A minibinder against transcription elongation factor GreA

The binder covers a patch of GreA made of short helices, strands and the loops between them, where exposed prolines and backbone groups lie among charged side chains. All structures and binding effects here are computed, and none comes from experiment.

Target sequence: MKEIPVLEKLREEVKKIERELRVELPKELQKAAAHGDLRENAEYQAAKERQSYLNARLVHLTQRINALSSIRLEDIPKDRVAFGSKVYLEDTETGREVVYELVTPEEVEPKEGKISVSSPIGRALLGKQEGDVVTIHLPSGIKEYEVCRIETLHDILREDL

Starting binder, 68 residues: PYYRYLPSPHSAELFEKMLEIVRESDLDADEIELLMAMMFPAEEYSDPEMRDFFRRVFIEEAERARRQ

The predicted pose of the binder on its target:
């Protein structure tokens, strides 16, 4: 199974963060606390803030690794919407532009445009090409989008190189 | 409560996330329906009894949030 090269670098960053969280930061907190003045201790407060930041970054990196590790790049189309694609759409009725990123169900954040690949809209977008019209059947009626632009995972990873 | 009727634990998490969005945003019924079509697995969305139940719960929650 061929992995995307960036995965190894992301996993190394995760290991670095986990070691800092488990080993280095507790030592820094202990050392700062030994000075006995925790409430006004800038070193202690800085370490706690660093801890919070690293935990958030760890969550983000882990989610990205999970999404990327299930992918074989050679199996992903280069010229159509696929997992990980960023899709620029136009609502054909209102003319409004909408941008969606197709993510795993666990990563869904509709307010950020991250929609599930397994959802009705996500499935309707999969396999579409620029210029295609996508139709979603809702109980309230039909929602219709035109695919204006696609950024595939190949495009995103090439930019990182 | 109503996540006991969901086909998977993941769908229960999505349901709770949708409730949070509805509480924070002033959404009408069409917007709620569109969000459901963005978030929930197609298999669950295609079940009209479950979809209609979820839709009513979200609409009622939106109305409750407005009344507060």
């Amino acid at each position: 199974m061929k992995e995307i090269p960036v995965l190894e670098k992301l996993r190394e960053e995760v290991k670095k963060i986990e070691r800092e969280l488990r080993v280095e930061l507790p030592k820094e907190l202990q050392k700062a606390a030994a000075h006995g003045d925790l409430r006004e201790n800038a070193e202690y407060q800085a370490a706690k803030e660093r801890q919070s930041y690293l935990n958030a970054r760890l969550v983000h990196l882990t989610q990205r690794i999970n999404a990327l590790s299930s992918i074989r790049l050679e199996d992903i189309p280069k010229d159509r919407v696929a997992f990980g694609s960023k899709v620029y759409l136009e609502d054909t009725e209102t003319g409004r532009e909408v941008v969606y990123e197709l993510v795993t169900p666990e990563e869904v954040e509709p307010k950020e445009g991250k929609i599930s690949v397994s959802s009705p809209i996500g499935r309707a977008l999969l396999g579409k090409q620029e210029g295609d019209v996508v139709t979603i059947h809702l109980p309230s009626g039909i929602k219709e989008y035109e695919v204006c632009r696609i950024e595939t995972l190949h495009d995103i990873l090439r930019e990182d190189l | 409560p109503y996540y006991r009727y969901l086909p998977s634990p993941h769908s229960a998490e999505l349901f709770e996330k949708m409730l949070e969005i509805v509480r924070e945003s002033d959404l009408d019924a069409d917007e709620i329906e569109l969000l459901m079509a963005m978030m929930f697995p197609a298999e669950e969305y295609s079940d009209p009894e479950m979809r209609d139940f979820f839709r009513r719960v979200f609409i009622e929650e939106a109305e409750r949030a407005r009344r507060q």

Initially, the binder's first helix runs along target P105 to K111, its second and third meet the stretch from I115 to R123, and its second also reaches P139 and S140. Each variant is built on the best design so far and compared with it.

Taken on its own, E24L is predicted to disfavor binding. Binder E24, in the first helix, forms a salt bridge with target K111. Leucine cannot pair with that charge, and the variant has no reliably modelled pose.

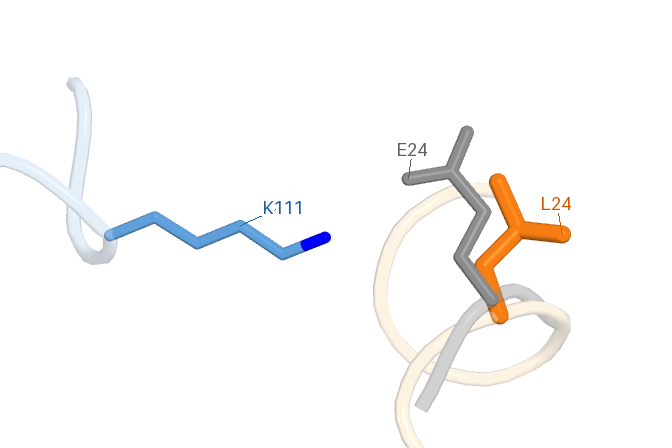
E24L near target K111, with the variant laid onto the earlier pose, the old side chain gray, the new one orange and target residues blue. Each close-up shows one of several predicted models, with close polar atoms joined by dashes; the text counts only contacts that most of the models share.

If the binder takes on E33D, its predicted engagement with the target is enhanced. Both acids, in the second helix, rest against target P139 and hydrogen-bond to S140, including its backbone. The shorter side chain may hold these contacts with less flexibility, though the contacts themselves show no difference. E33D is carried forward.

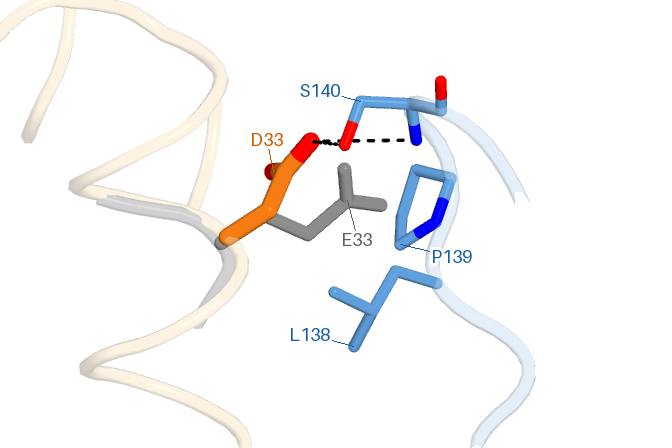
E33D beside target L138, P139 and S140, with the old binder laid onto the new pose.

What A42I does to computed binding is essentially nothing. This third-helix position keeps its backbone hydrogen bond to target S118 and still lies against P120 and R123. The extra bulk finds no new partner, and alanine stays.

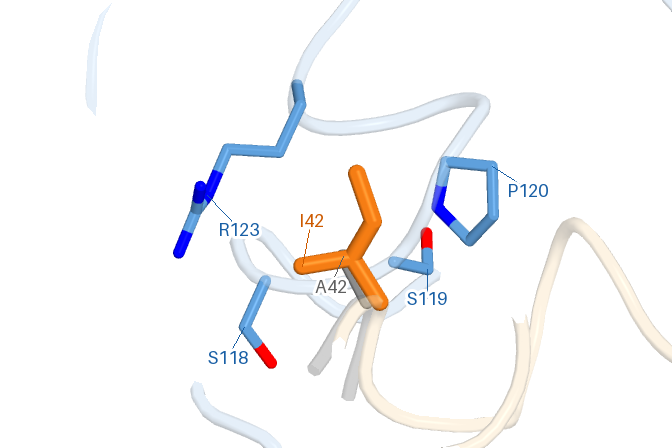
A42I with target S118, P120 and R123.

Predicted binding strength for Y45F seems level with the best design so far. Tyrosine in the third helix leans on target P120, whereas phenylalanine makes no lasting contact. That touch appears to contribute little, and the mutation is not kept.

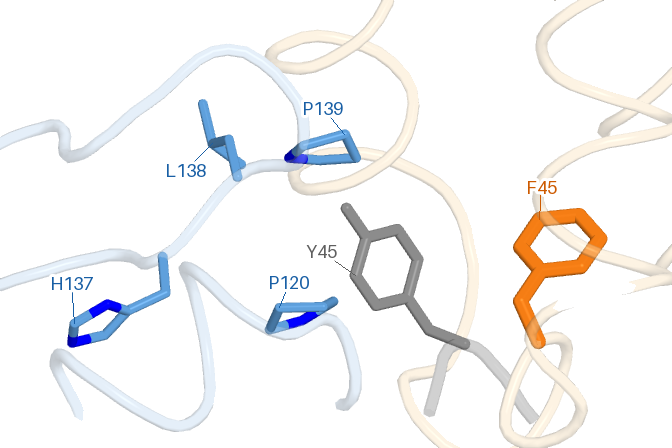
Y45F with target P120, H137, L138 and P139.

The L14N variant's modelled grip is tighter than before. Leucine in the first helix only grazes target P105, but asparagine hydrogen-bonds to its backbone, plausibly a better use of an exposed carbonyl. Binder D30 also settles against target S140. L14N joins E33D.

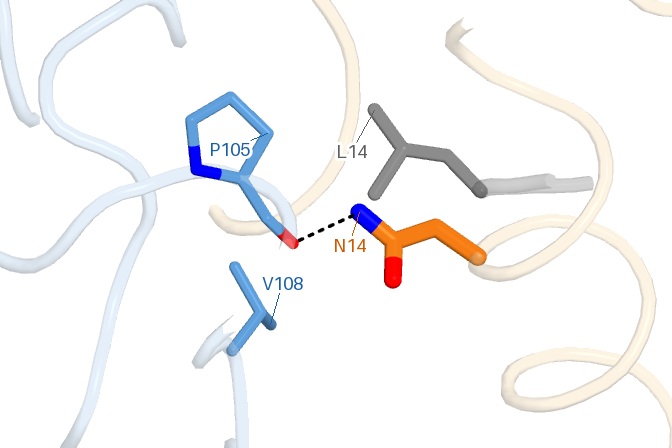
L14N beside target P105 and V108.

By itself, A37T appears to disfavor binding in the prediction. Alanine in the second helix nestles against target P120 and I121 while its backbone bonds to S119 and I121. Threonine keeps those bonds but trades side-chain contact with I121 for I136, and binder D33 loses its bond to the target S140 backbone. Branching so near the main chain may fit poorly here, so alanine stays.

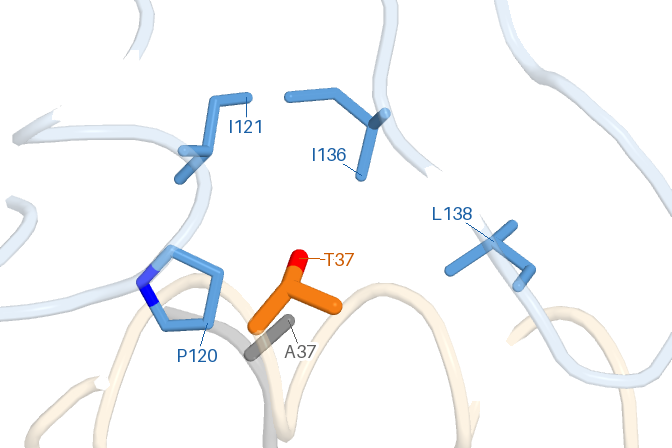
A37T among target P120, I121, I136 and L138.

If the binder takes on H10L/A37Y, its engagement is expected to be impaired. In the first helix, leucine adds target P105 and E106 to the histidine's contact with H60. Tyrosine keeps the alanine's contacts and reaches target L138 and P139, while binder R51 loses P139. Wider contact does not pay off here, and neither mutation can be blamed alone.

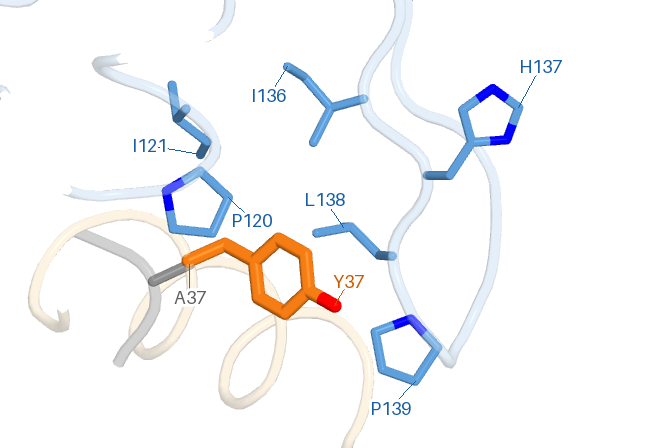
A37Y with target P120, I121 and I136 to P139.

What I21A/R55Y does to predicted binding is reduce it sharply. Binder I21, in the first helix, covers target P110 and K111, which alanine hardly reaches. In the fourth helix, R55 lies against target P139, and tyrosine finds no stable partner. Both mutations give up packing, and binder L35 also leaves P110, so the cost cannot be divided between them.

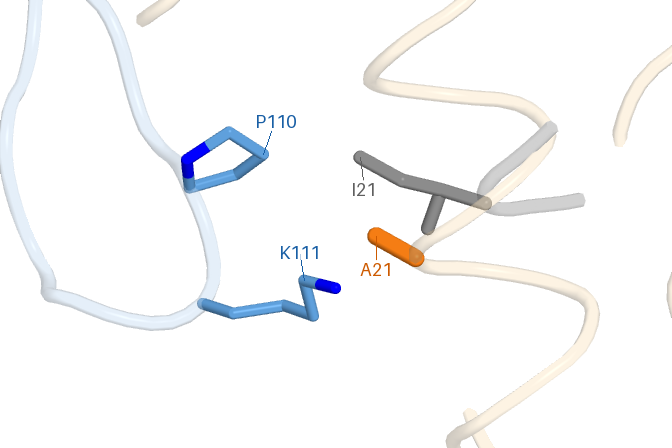
I21A facing target P110 and K111.

Computed binding strength for S8N seems far lower than for the best design so far. Neither residue at this loop position holds on to the target, but neighboring binder P9 loses target Y53. Serine may help set the start of the first helix, an indirect role that the contacts cannot establish.

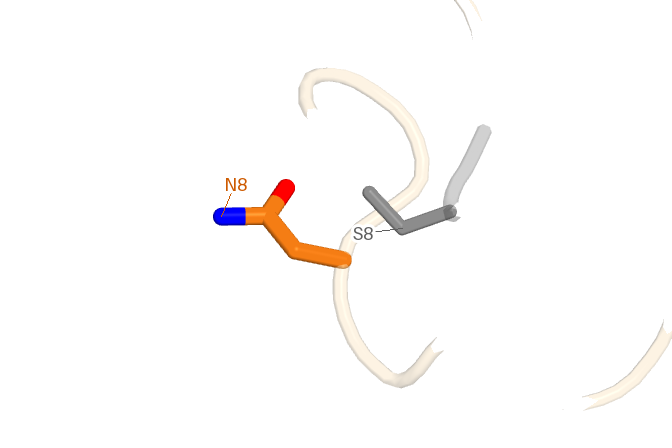
S8N, with no target residue close enough to be drawn.

The A37G variant's predicted grip is much looser than before. The backbone bonds to target S119 and I121 survive, but the packing against P120 and I121 disappears with the methyl group. Glycine probably leaves a gap and may also destabilize the helix.

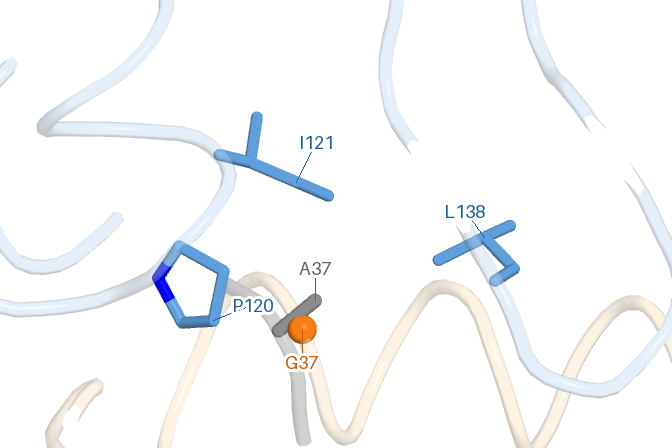
A37G with target P120, I121 and L138.

Taken together, A37Q/A42V appears to favor binding in the model. Glutamine preserves the alanine's contacts and adds a hydrogen bond to the backbone of target H137, while valine keeps the same partners at position 42. Binder D30 now touches target L138 and bonds to S140, as D33 gives up its own bonds there and R51 leaves P139. Glutamine's slender, polar reach is a plausible explanation, but neither mutation is tested alone. Both are carried forward.

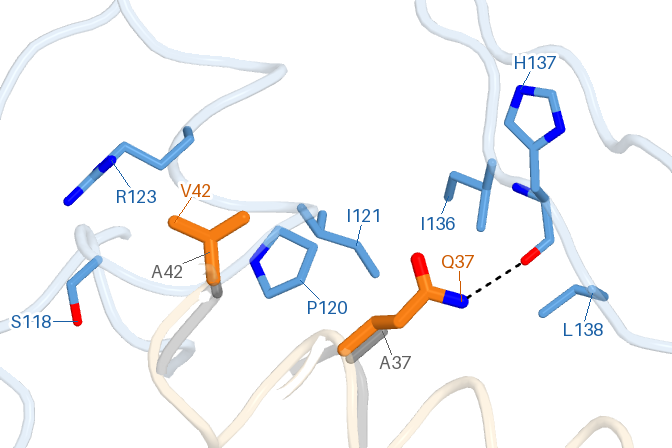
A37Q/A42V with target S118, P120, I121, R123 and I136 to L138.

If the binder takes on D30L/Q37E, its predicted engagement is severely impaired. No dependable pose emerges. Leucine cannot supply the side-chain hydrogen bonding that D30, in the second helix, offers target S140, and glutamate lacks the amide donor that probably serves the H137 backbone. Either loss could be responsible.

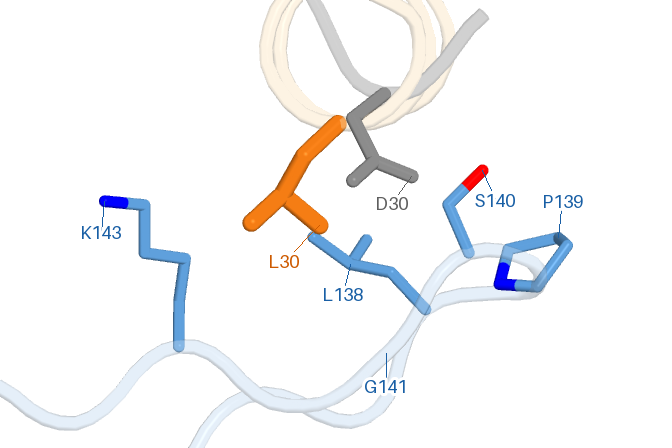
D30L near target L138, P139, S140 and K143.

What P41A does to modelled binding is reduce it greatly. Both residues merely brush target S118 to P120, yet binder E43 loses its salt bridge to target R123 and H10 leaves P105. The rigid proline may shape the loop that positions the third helix.

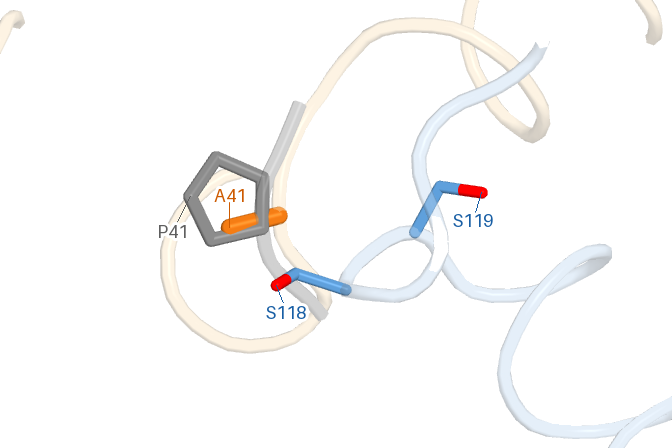
P41A beside target S118 and S119.

Predicted binding strength for S8N, now on the design carrying A37Q/A42V, seems lower than without it. Position 8 again has no lasting target contact. Binder H10 gains a hydrogen bond to target E106, but N14 loses its bond to the P105 backbone. In both settings, the mutation seems to disturb how the first helix sits.

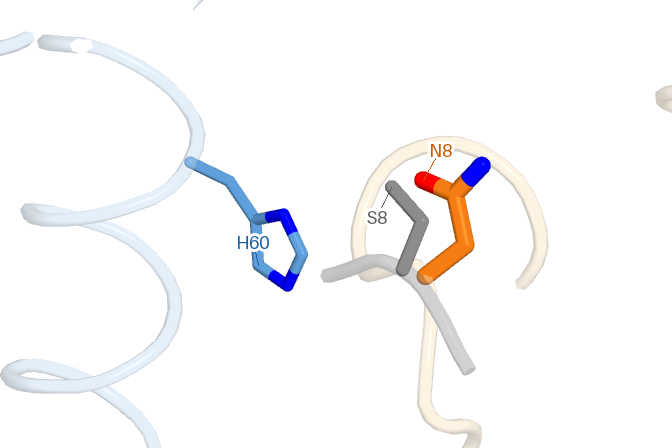
S8N with target H60.

The M38L variant's computed grip is no tighter or looser than before. Methionine in the second helix fills the space by target Y100, P110 and I115. Leucine exchanges P110 for I121 and retains the backbone bonds to S116 and S119. Either hydrophobic shape seems adequate, and methionine stays.

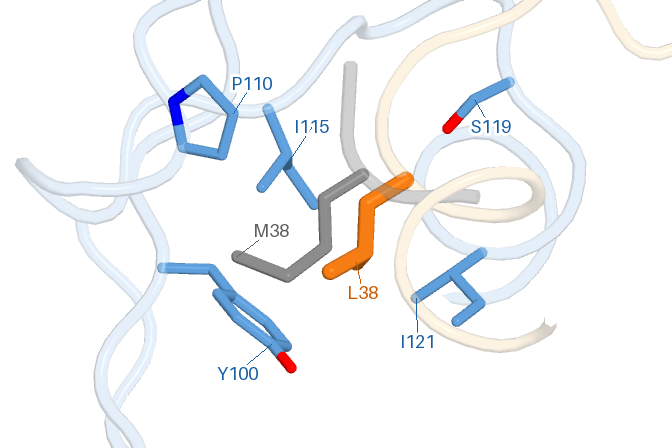
M38L among target Y100, P110, I115, S119 and I121.

As a lone mutation, E24K is predicted to disfavor binding. The salt bridge to target K111 goes, and lysine, which shares that residue's charge, finds no replacement. Together with E24L, this suggests that the negative charge matters.

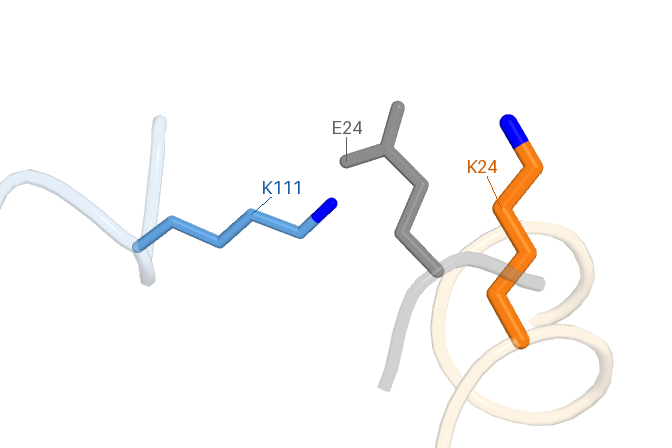
E24K near target K111.

If the binder takes on L34V, its modelled engagement will likely be impaired. Leucine in the second helix reaches target I136, while the shorter valine touches L138 instead. Valine probably fills this hydrophobic spot less well and is also less suited to a helix.

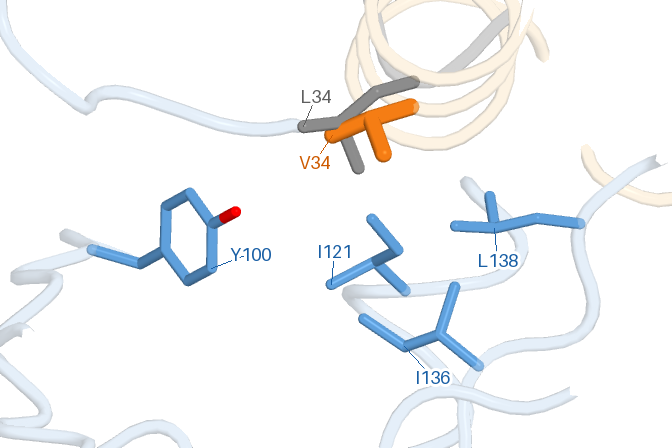
L34V with target Y100, I121, I136 and L138.

What D30W does to predicted binding is reduce it drastically. Aspartate fits against target L138 and S140 and hydrogen-bonds to the latter, whereas the tryptophan variant cannot be placed with confidence. As with the leucine tried earlier, a larger, mostly nonpolar side chain seems ill suited to this polar loop tip.

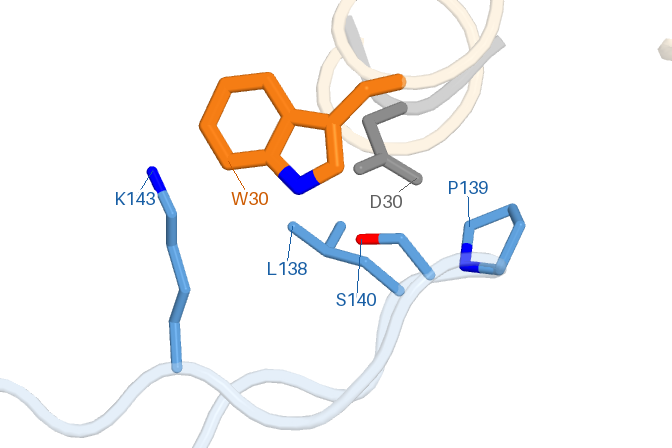
D30W near target L138, P139, S140 and K143, with the variant laid onto the earlier pose.

The best design overall is L14N/E33D/A37Q/A42V. Its predicted binding is far better than the starting binder's, and its interface is modelled with confidence.

Final sequence: PYYRYLPSPHSAENFEKMLEIVRESDLDADEIDLLMQMMFPVEEYSDPEMRDFFRRVFIEEAERARRQ

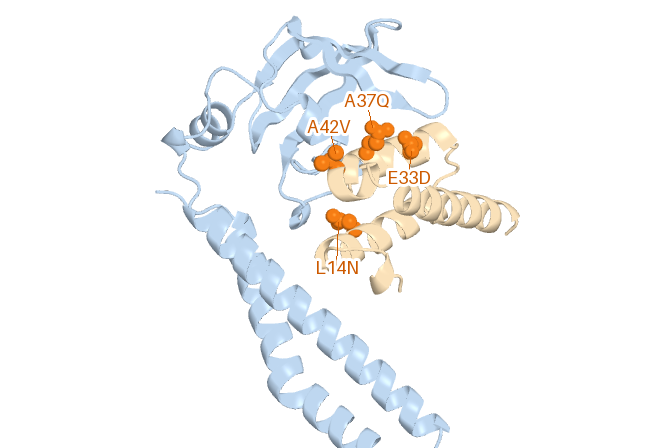
The whole final complex, with the target pale blue, the binder pale orange and side chains that differ from the start as orange spheres.

The predictions favor a binder that combines snug packing with polar groups aimed at GreA's exposed backbone. At the center, the main chain of binder residues 37, 38 and 42 bonds to target S116, S118, S119 and I121. Around it, they favor leucine at binder position 34 against target I136 and methionine or leucine at 38 against Y100 and I115, with I21 probably useful over P110. Position 37 does best as glutamine, tested alongside V42, while alanine fares better than glycine or threonine. Position 42 accepts larger aliphatic side chains, and 45 tolerates phenylalanine.

Toward the edges, the predictions favor asparagine at binder position 14 for the target P105 backbone, aspartates at 30 and 33 beside P139 and S140, and glutamate at 24 opposite K111. Salt bridges from binder E13, K17 and E43 to target R57, E109 and R123 complete the interface, though these positions are not varied. The changes to avoid are bulky hydrophobes at binder position 30, loss of the acid at 24, and casual replacement of S8 or P41, which seem to matter despite making little or no direct contact.